Interviewer: A phenylalanine on a loop near the N terminus stands out at this site on a Kocuria DNA-binding protein, possibly one domain of it. The target sequence: MGDVVKFPAPEASSDLLWRESVGETLREERLDRGERIADVASRAGVAPQYLSEIERGRKDPSSEIFSAVAGALDLTVGEVARRAASNVDRGSLCLAA

The starting nanobody, numbered sequentially rather than by an antibody scheme: EVQLVESGGGLVQPGGSLRLSCAASGFTSYHYYDSWVRQAPGKGLEWVSYISSDGDTINYADSVKGRFTISRDNSKNTLYLQMNSLRAEDTASYYCARRLVFHPEEVVWGQGTLVTVSS

In silico complex, binder last:
Amino acid sequence: MGDVVKFPAPEASSDLLWRESVGETLREERLDRGERIADVASRAGVAPQYLSEIERGRKDPSSEIFSAVAGALDLTVGEVARRAASNVDRGSLCLAA
Amino acid sequence: EVQLVESGGGLVQPGGSLRLSCAASGFTSYHYYDSWVRQAPGKGLEWVSYISSDGDTINYADSVKGRFTISRDNSKNTLYLQMNSLRAEDTASYYCARRLVFHPEEVVWGQGTLVTVSS
């Protein structure tokens, strides 16, 4: 119970961390709303596979796609960006540790 | 409810092999690192290996390099540790642990599986 394991710090690029932070933010909101990928993707005007890849951090959406997905989740671009920046900060602590 | 469940431990002779599994359930984040950590009887915890959620980043402790292979099958939400050329000093309880990238203080542990390497 008092034992602490020191996990080695993995290497990651800042570009990857940003994409994953955005993906995490969008996925959290979609799941909080109880919505399926297909439904959000339809409202955003994107293919469900593309939204899935965005959530996984594998695609970097254009500003238009980013805005459309945020809007489909009833979020402003600023709200998504602020939450993603918070995730970047937490992810940076994970990777630096 | 998040859960990690290890399996595959047992008794094996030196030089033998075992494959451990860790089944994950209840997790919603796509961004994490999975680790194997072991504890020999009466000893502290020793980190063994990690793998990123997409499988692209892997690392091993020096004591197991070349003998152990970490892998994952994301279609089954399962983490694996292939242990070859086992030695008596590999005897330990083996735990899987998941560290969420965006919630790094929230490490989730399995209950462990015992590996005994003995003649």

How do they meet?

Designer: The target's Phe7 lies against the binder's Ser35, Ala97, Val107 and Trp109. CDR1 meets charged helices, while the binder's Phe102 nestles among the target's Leu17, Glu20, Ser21, Glu24, Asn87 and Gly91. Every structure and binding effect here is a model's prediction, with no assay behind it.

Interviewer: What does S29L/Y50F do?

Designer: It comes out behind the start in the prediction. Both swaps remove hydroxyls: Ser29 in CDR1 hydrogen-bonds to target Glu24, and Tyr50 in CDR2 rests on target Pro8 and Pro10. The variant has no reliable placement, so its contacts are unknown.

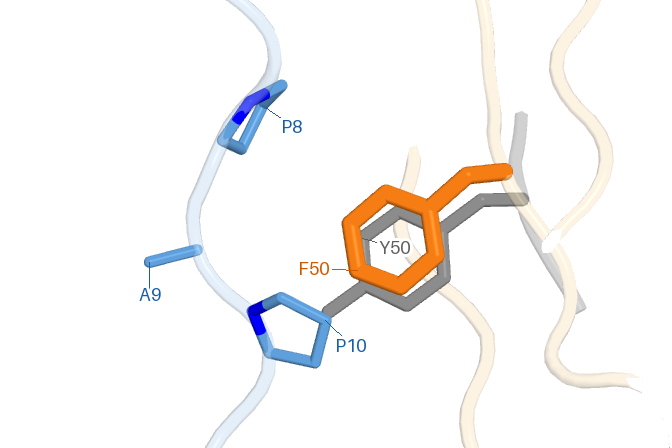
Y50F beside target Pro8, Ala9 and Pro10, with the old side chain gray, the new orange and target residues blue. Throughout, dashed lines are the polar contacts of just the one model drawn; the text goes by what most predictions agree on, which may be fewer bonds.

Interviewer: And S29E/F102V/P104E?

Designer: A large predicted loss, with the pose uncertain. Glu29 would face the target's like-charged Glu24. In CDR3, valine offers less bulk than Phe102, and glutamate replaces a proline touching target Arg90 and Cys94.

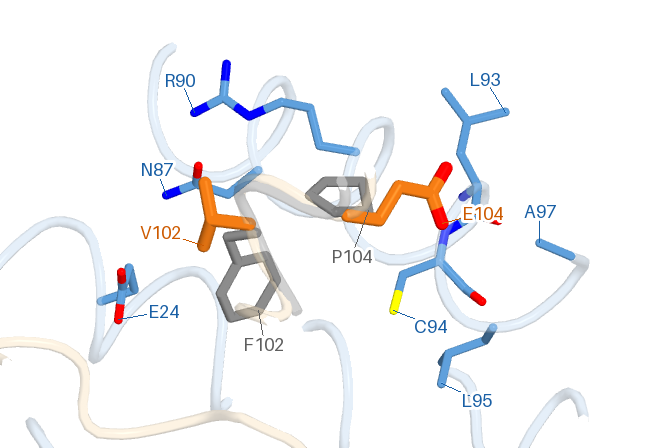
F102V/P104E laid onto the earlier pose, near target Glu24, Asn87, Arg90 and Cys94.

Interviewer: How about S29I/S35E/P104N?

Designer: It is predicted to weaken binding greatly, again without a dependable structure. Isoleucine cannot make Ser29's hydrogen bond, CDR1's Glu35 would put charge beside target Phe7, and losing Pro104 may loosen CDR3.

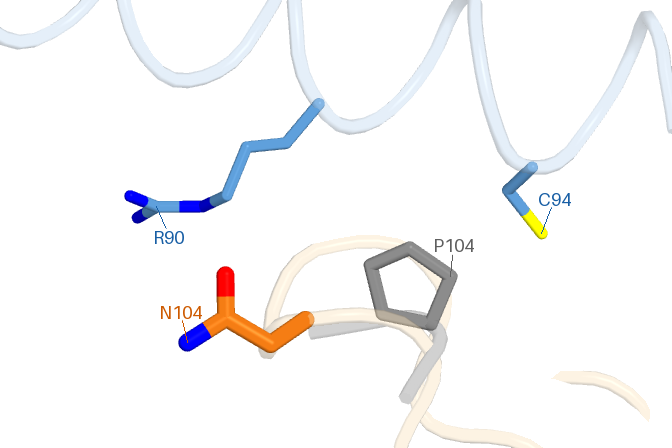
P104N laid onto the earlier pose, beside target Arg90 and Cys94.

Interviewer: What of T28Y/P104M?

Designer: Far behind in the prediction. Thr28 in CDR1 touches target Leu31 and bonds through its backbone to target Arg27. The new geometry is unresolved, though proline's rigidity may again be missed.

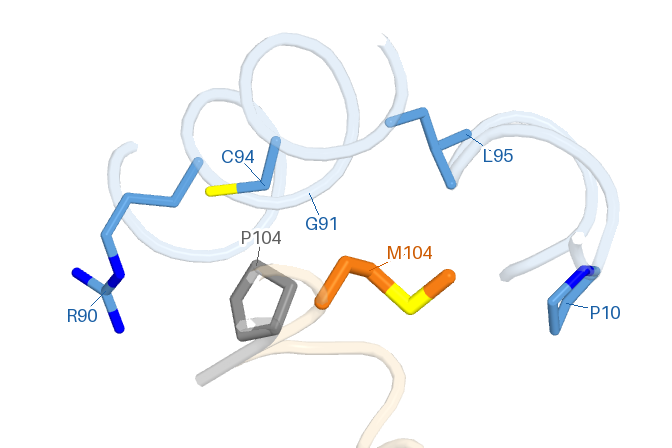
P104M with target Arg90, Gly91, Cys94 and Leu95.

Interviewer: And Y30R/A97S?

Designer: Another large predicted loss, with no trustworthy pose. Tyr30 in CDR1 hydrogen-bonds to the target's Arg27 and Arg56, which might repel an arginine. Ser97 in CDR3 adds polarity near target Phe7.

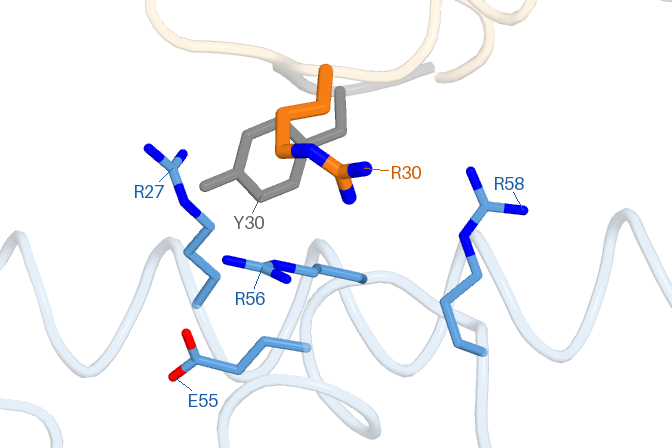
Y30R among target Arg27, Glu55, Arg56 and Arg58.

Interviewer: What happens with Y30Q/F102Y?

Designer: It falls far behind in the prediction and cannot be placed reliably. Glutamine gives up Tyr30's flat face against the target's arginines, and an added hydroxyl may crowd Phe102's niche.

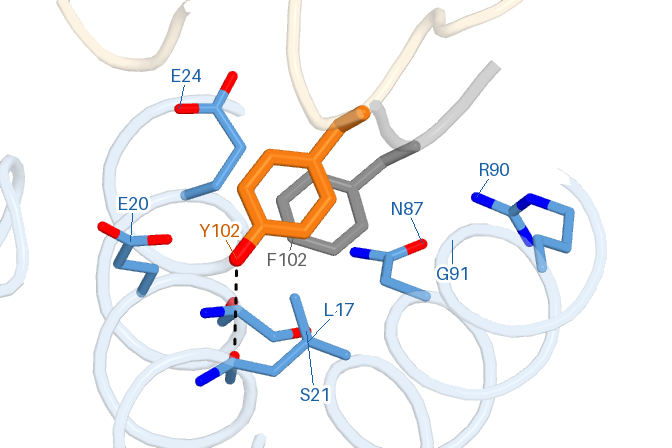
F102Y with target Leu17, Glu20, Ser21, Glu24 and Asn87.

Interviewer: And S29N/S35T/F102S?

Designer: Predicted binding weakens sharply. The first two swaps are mild, whereas serine removes the binder's broadly engaged Phe102 ring. That is my suspect, but the pose is unsettled and no swap is isolated.

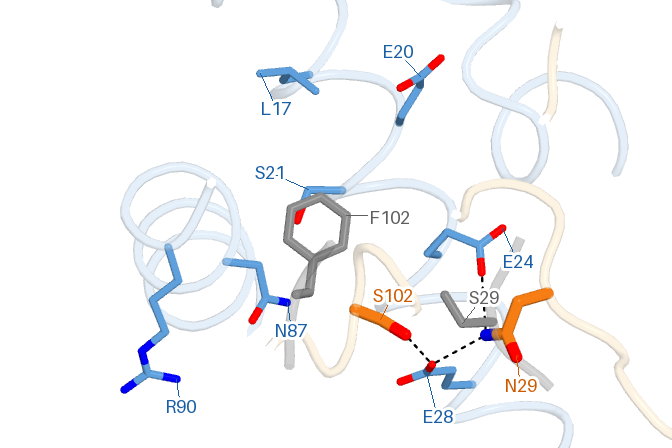
F102S and S29N near target Leu17, Glu20, Glu24 and Glu28.

Interviewer: What about T28R/S52R?

Designer: A large predicted gain, and it becomes the running best. Arg28 keeps threonine's contacts and adds a salt bridge to target Asp32. In CDR2, where Ser52 had no steady partner, Arg52 pairs with target Glu20. Charge matching plausibly outweighs the loss of Ala97 and Val107 contacts with target Phe7, although the swaps cannot be credited separately.

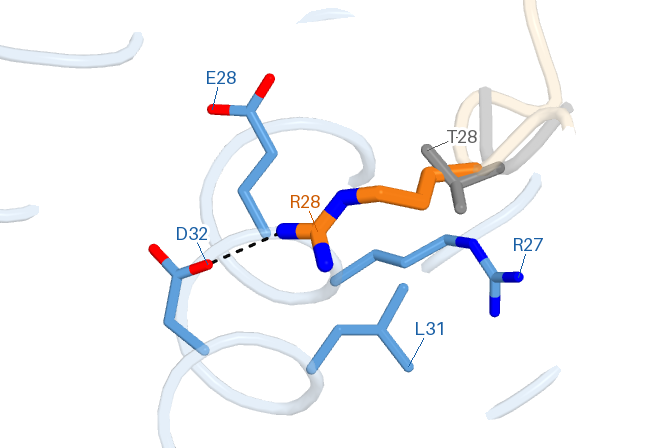
T28R with target Arg27, Glu28, Leu31 and Asp32.

Interviewer: On that background, Y30W/F102L?

Designer: It comes out far behind in the prediction, with no credible placement. Tryptophan lacks Tyr30's hydroxyl, and leucine may fill Phe102's niche poorly despite being hydrophobic.

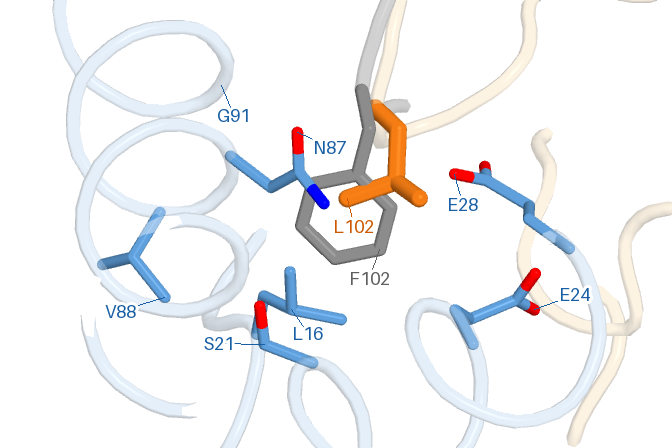
F102L near target Ser21, Glu24, Asn87, Val88 and Gly91.

Interviewer: And R28Y/H103E/E105W?

Designer: A predicted loss. Tyr28 keeps the backbone bond but drops the bridge to target Asp32. In CDR3, Glu103 loses histidine's hydrogen bonds to target Glu28 and Arg90, while Trp105 merely leans on that arginine, which Glu105 paired with. Packing seems a poor substitute for these polar links.

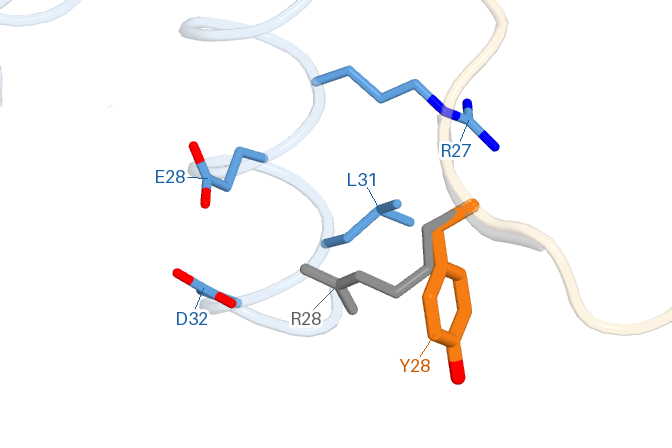
R28Y with target Arg27, Glu28, Leu31 and Asp32.

Interviewer: How does Y30H/Y33I fare?

Designer: Level in the prediction, so the running best stays. His30 still lies against both target arginines and bonds to Arg27, though no longer to Arg56. In CDR1, Ile33 touches target Pro10 as tyrosine did. Smaller side chains apparently suffice here.

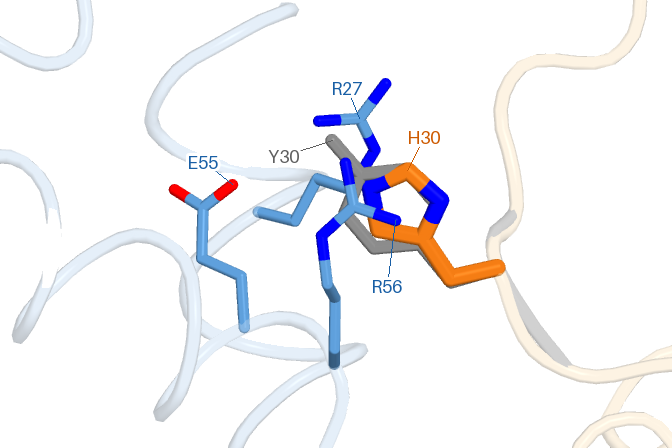
Y30H with target Arg27, Glu55 and Arg56.

Interviewer: And R28I/Y30E?

Designer: It is predicted to weaken binding. Glu30 forms a salt bridge with target Arg27, but gives up tyrosine's hydrogen bond to target Arg56 and its contact with Glu55. Ile28 loses the bridge to target Asp32. A new charge pair need not repay what it displaces.

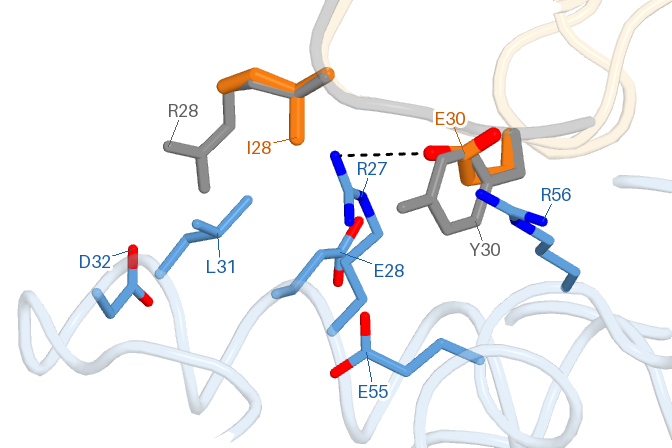
Y30E/R28I near target Arg27, Asp32, Glu55 and Arg56.

Interviewer: What about R52K/E105Y?

Designer: That comes out behind in the prediction. Lys52 preserves the bridge to target Glu20. Tyr105 trades glutamate's pairing with target Arg90 for contact with Leu93, and the binder's His103 also releases Arg90. Those losses may explain it, though lysine could contribute.

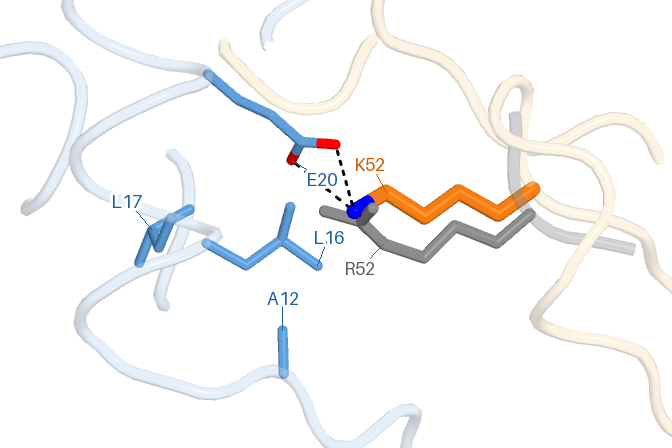
R52K with target Ala12, Leu16, Leu17 and Glu20.

Interviewer: And H31N/S35L?

Designer: It is predicted to strengthen binding, and both swaps carry forward. In CDR1, Asn31 exchanges histidine's bonds to the target backbone at Glu20 and Glu55 for one to Glu24. Leu35 offers target Phe7 a more hydrophobic neighbour than serine. The binder's Tyr33 and Tyr50 now reach that ring too, and Tyr50 bonds to the backbone of target Pro8, suggesting a snugger fit.

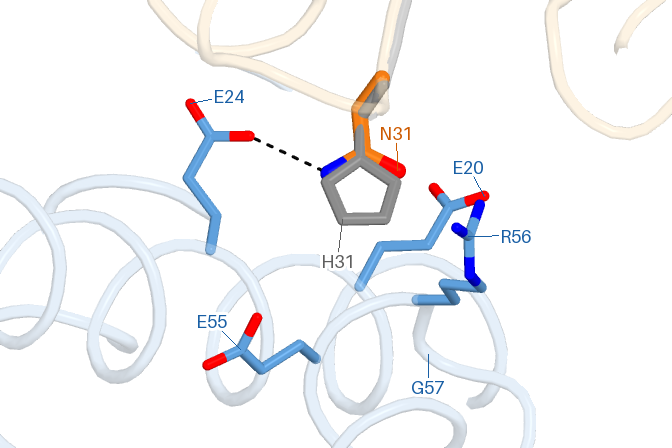
H31N with target Glu20, Glu24, Glu55 and Arg56.

Interviewer: From there, Y50I/D54K/R99Y?

Designer: A large predicted loss. In CDR2, Lys54 turns aspartate's unfavorable approach to target Glu20 into a salt bridge. But Ile50 keeps only target Phe7, losing Pro8, Ala9, Pro10 and the backbone bond. CDR3's Tyr99 leaves Phe7 for target Leu93 and Leu95, and the binder's Phe102 loses its backbone bond to target Arg90. The weakened hold on the proline-rich loop may outweigh the better charge match.

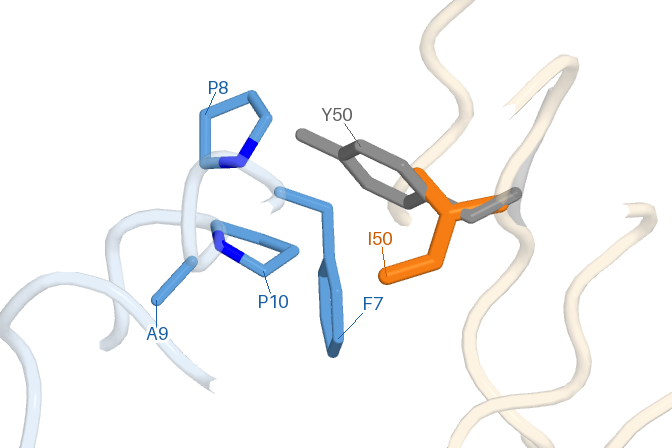
Y50I beside target Phe7, Pro8, Ala9 and Pro10.

Interviewer: And S29N/Y33E/L35F?

Designer: Behind the running best in the prediction. Asn29 keeps the bond to target Glu24, and Phe35 reaches target Leu95 as well as Phe7. However, Glu33 abandons tyrosine's contacts with target Phe7 and Ala9, only grazing Pro10, and the binder's Tyr50 loses its backbone bond. Charge probably suits this nonpolar patch poorly.

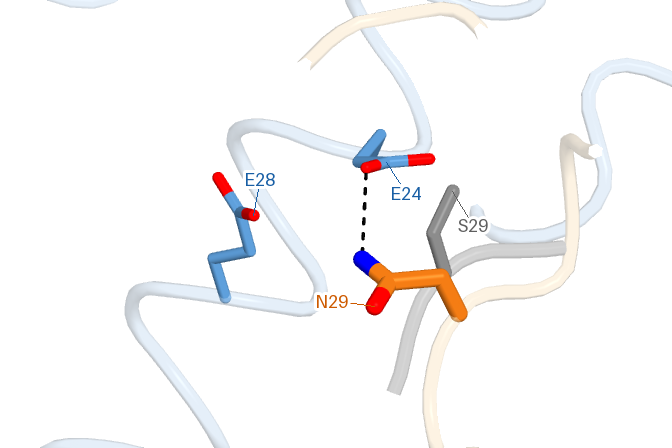
S29N with target Glu24 and Glu28.

Interviewer: What does F27L/Y33I/R99Q do?

Designer: It comes out ahead in the prediction and becomes the running best. Gln99 leaves arginine's contact with target Phe7 to hydrogen-bond with target Ser92 and the Cys94 backbone, while touching Leu95. Ile33 shifts from target Phe7 and Ala9 to Pro10. CDR1's Leu27 just brushes target Arg27, where phenylalanine had no steady contact. The binder's Arg28 switches from target Asp32 to Glu28. Glutamine's bonds are a plausible cause, but it never appears alone.

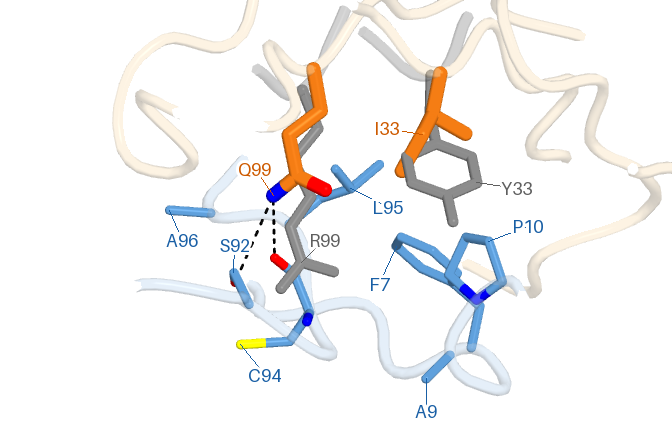
R99Q/Y33I near target Phe7, Pro10, Ser92, Cys94 and Leu95.

Interviewer: Which design is best overall?

Designer: That one, carrying F27L/T28R/H31N/Y33I/S35L/S52R/R99Q. It is far ahead of the start in the prediction, with a confidently modelled interface. Its sequence: EVQLVESGGGLVQPGGSLRLSCAASGLRSYNYIDLWVRQAPGKGLEWVSYIRSDGDTINYADSVKGRFTISRDNSKNTLYLQMNSLRAEDTASYYCARQLVFHPEEVVWGQGTLVTVSS

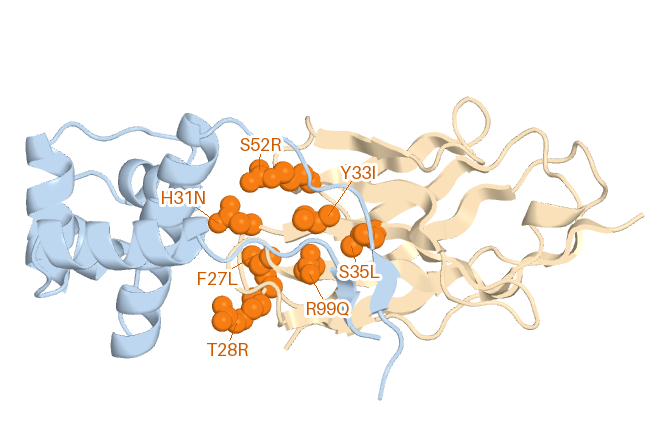
The final complex, with the target pale blue, the binder pale orange and side chains that differ from the start as orange spheres.

Interviewer: So what does this target want from a binder?

Designer: The predictions favor nonpolar cover for the target's Phe7, Pro8 and Pro10, supplied by the binder's Ile33, Leu35, Trp47 and Tyr50, whose hydroxyl can also reach the backbone. They favor arginines at binder positions 28 and 52 facing acidic residues, and neutral hydrogen-bonding side chains at 29, 31 and 99. Position 30 suits tyrosine, or perhaps histidine, against the target's arginines.

They also favor keeping the binder's Phe102, Pro104 and Glu105, since every variant replacing one falls behind. Avoid acids at binder positions 33 and 35, and trading polar links for bulk. Because the swaps always come in combination, each single-position preference remains an inference.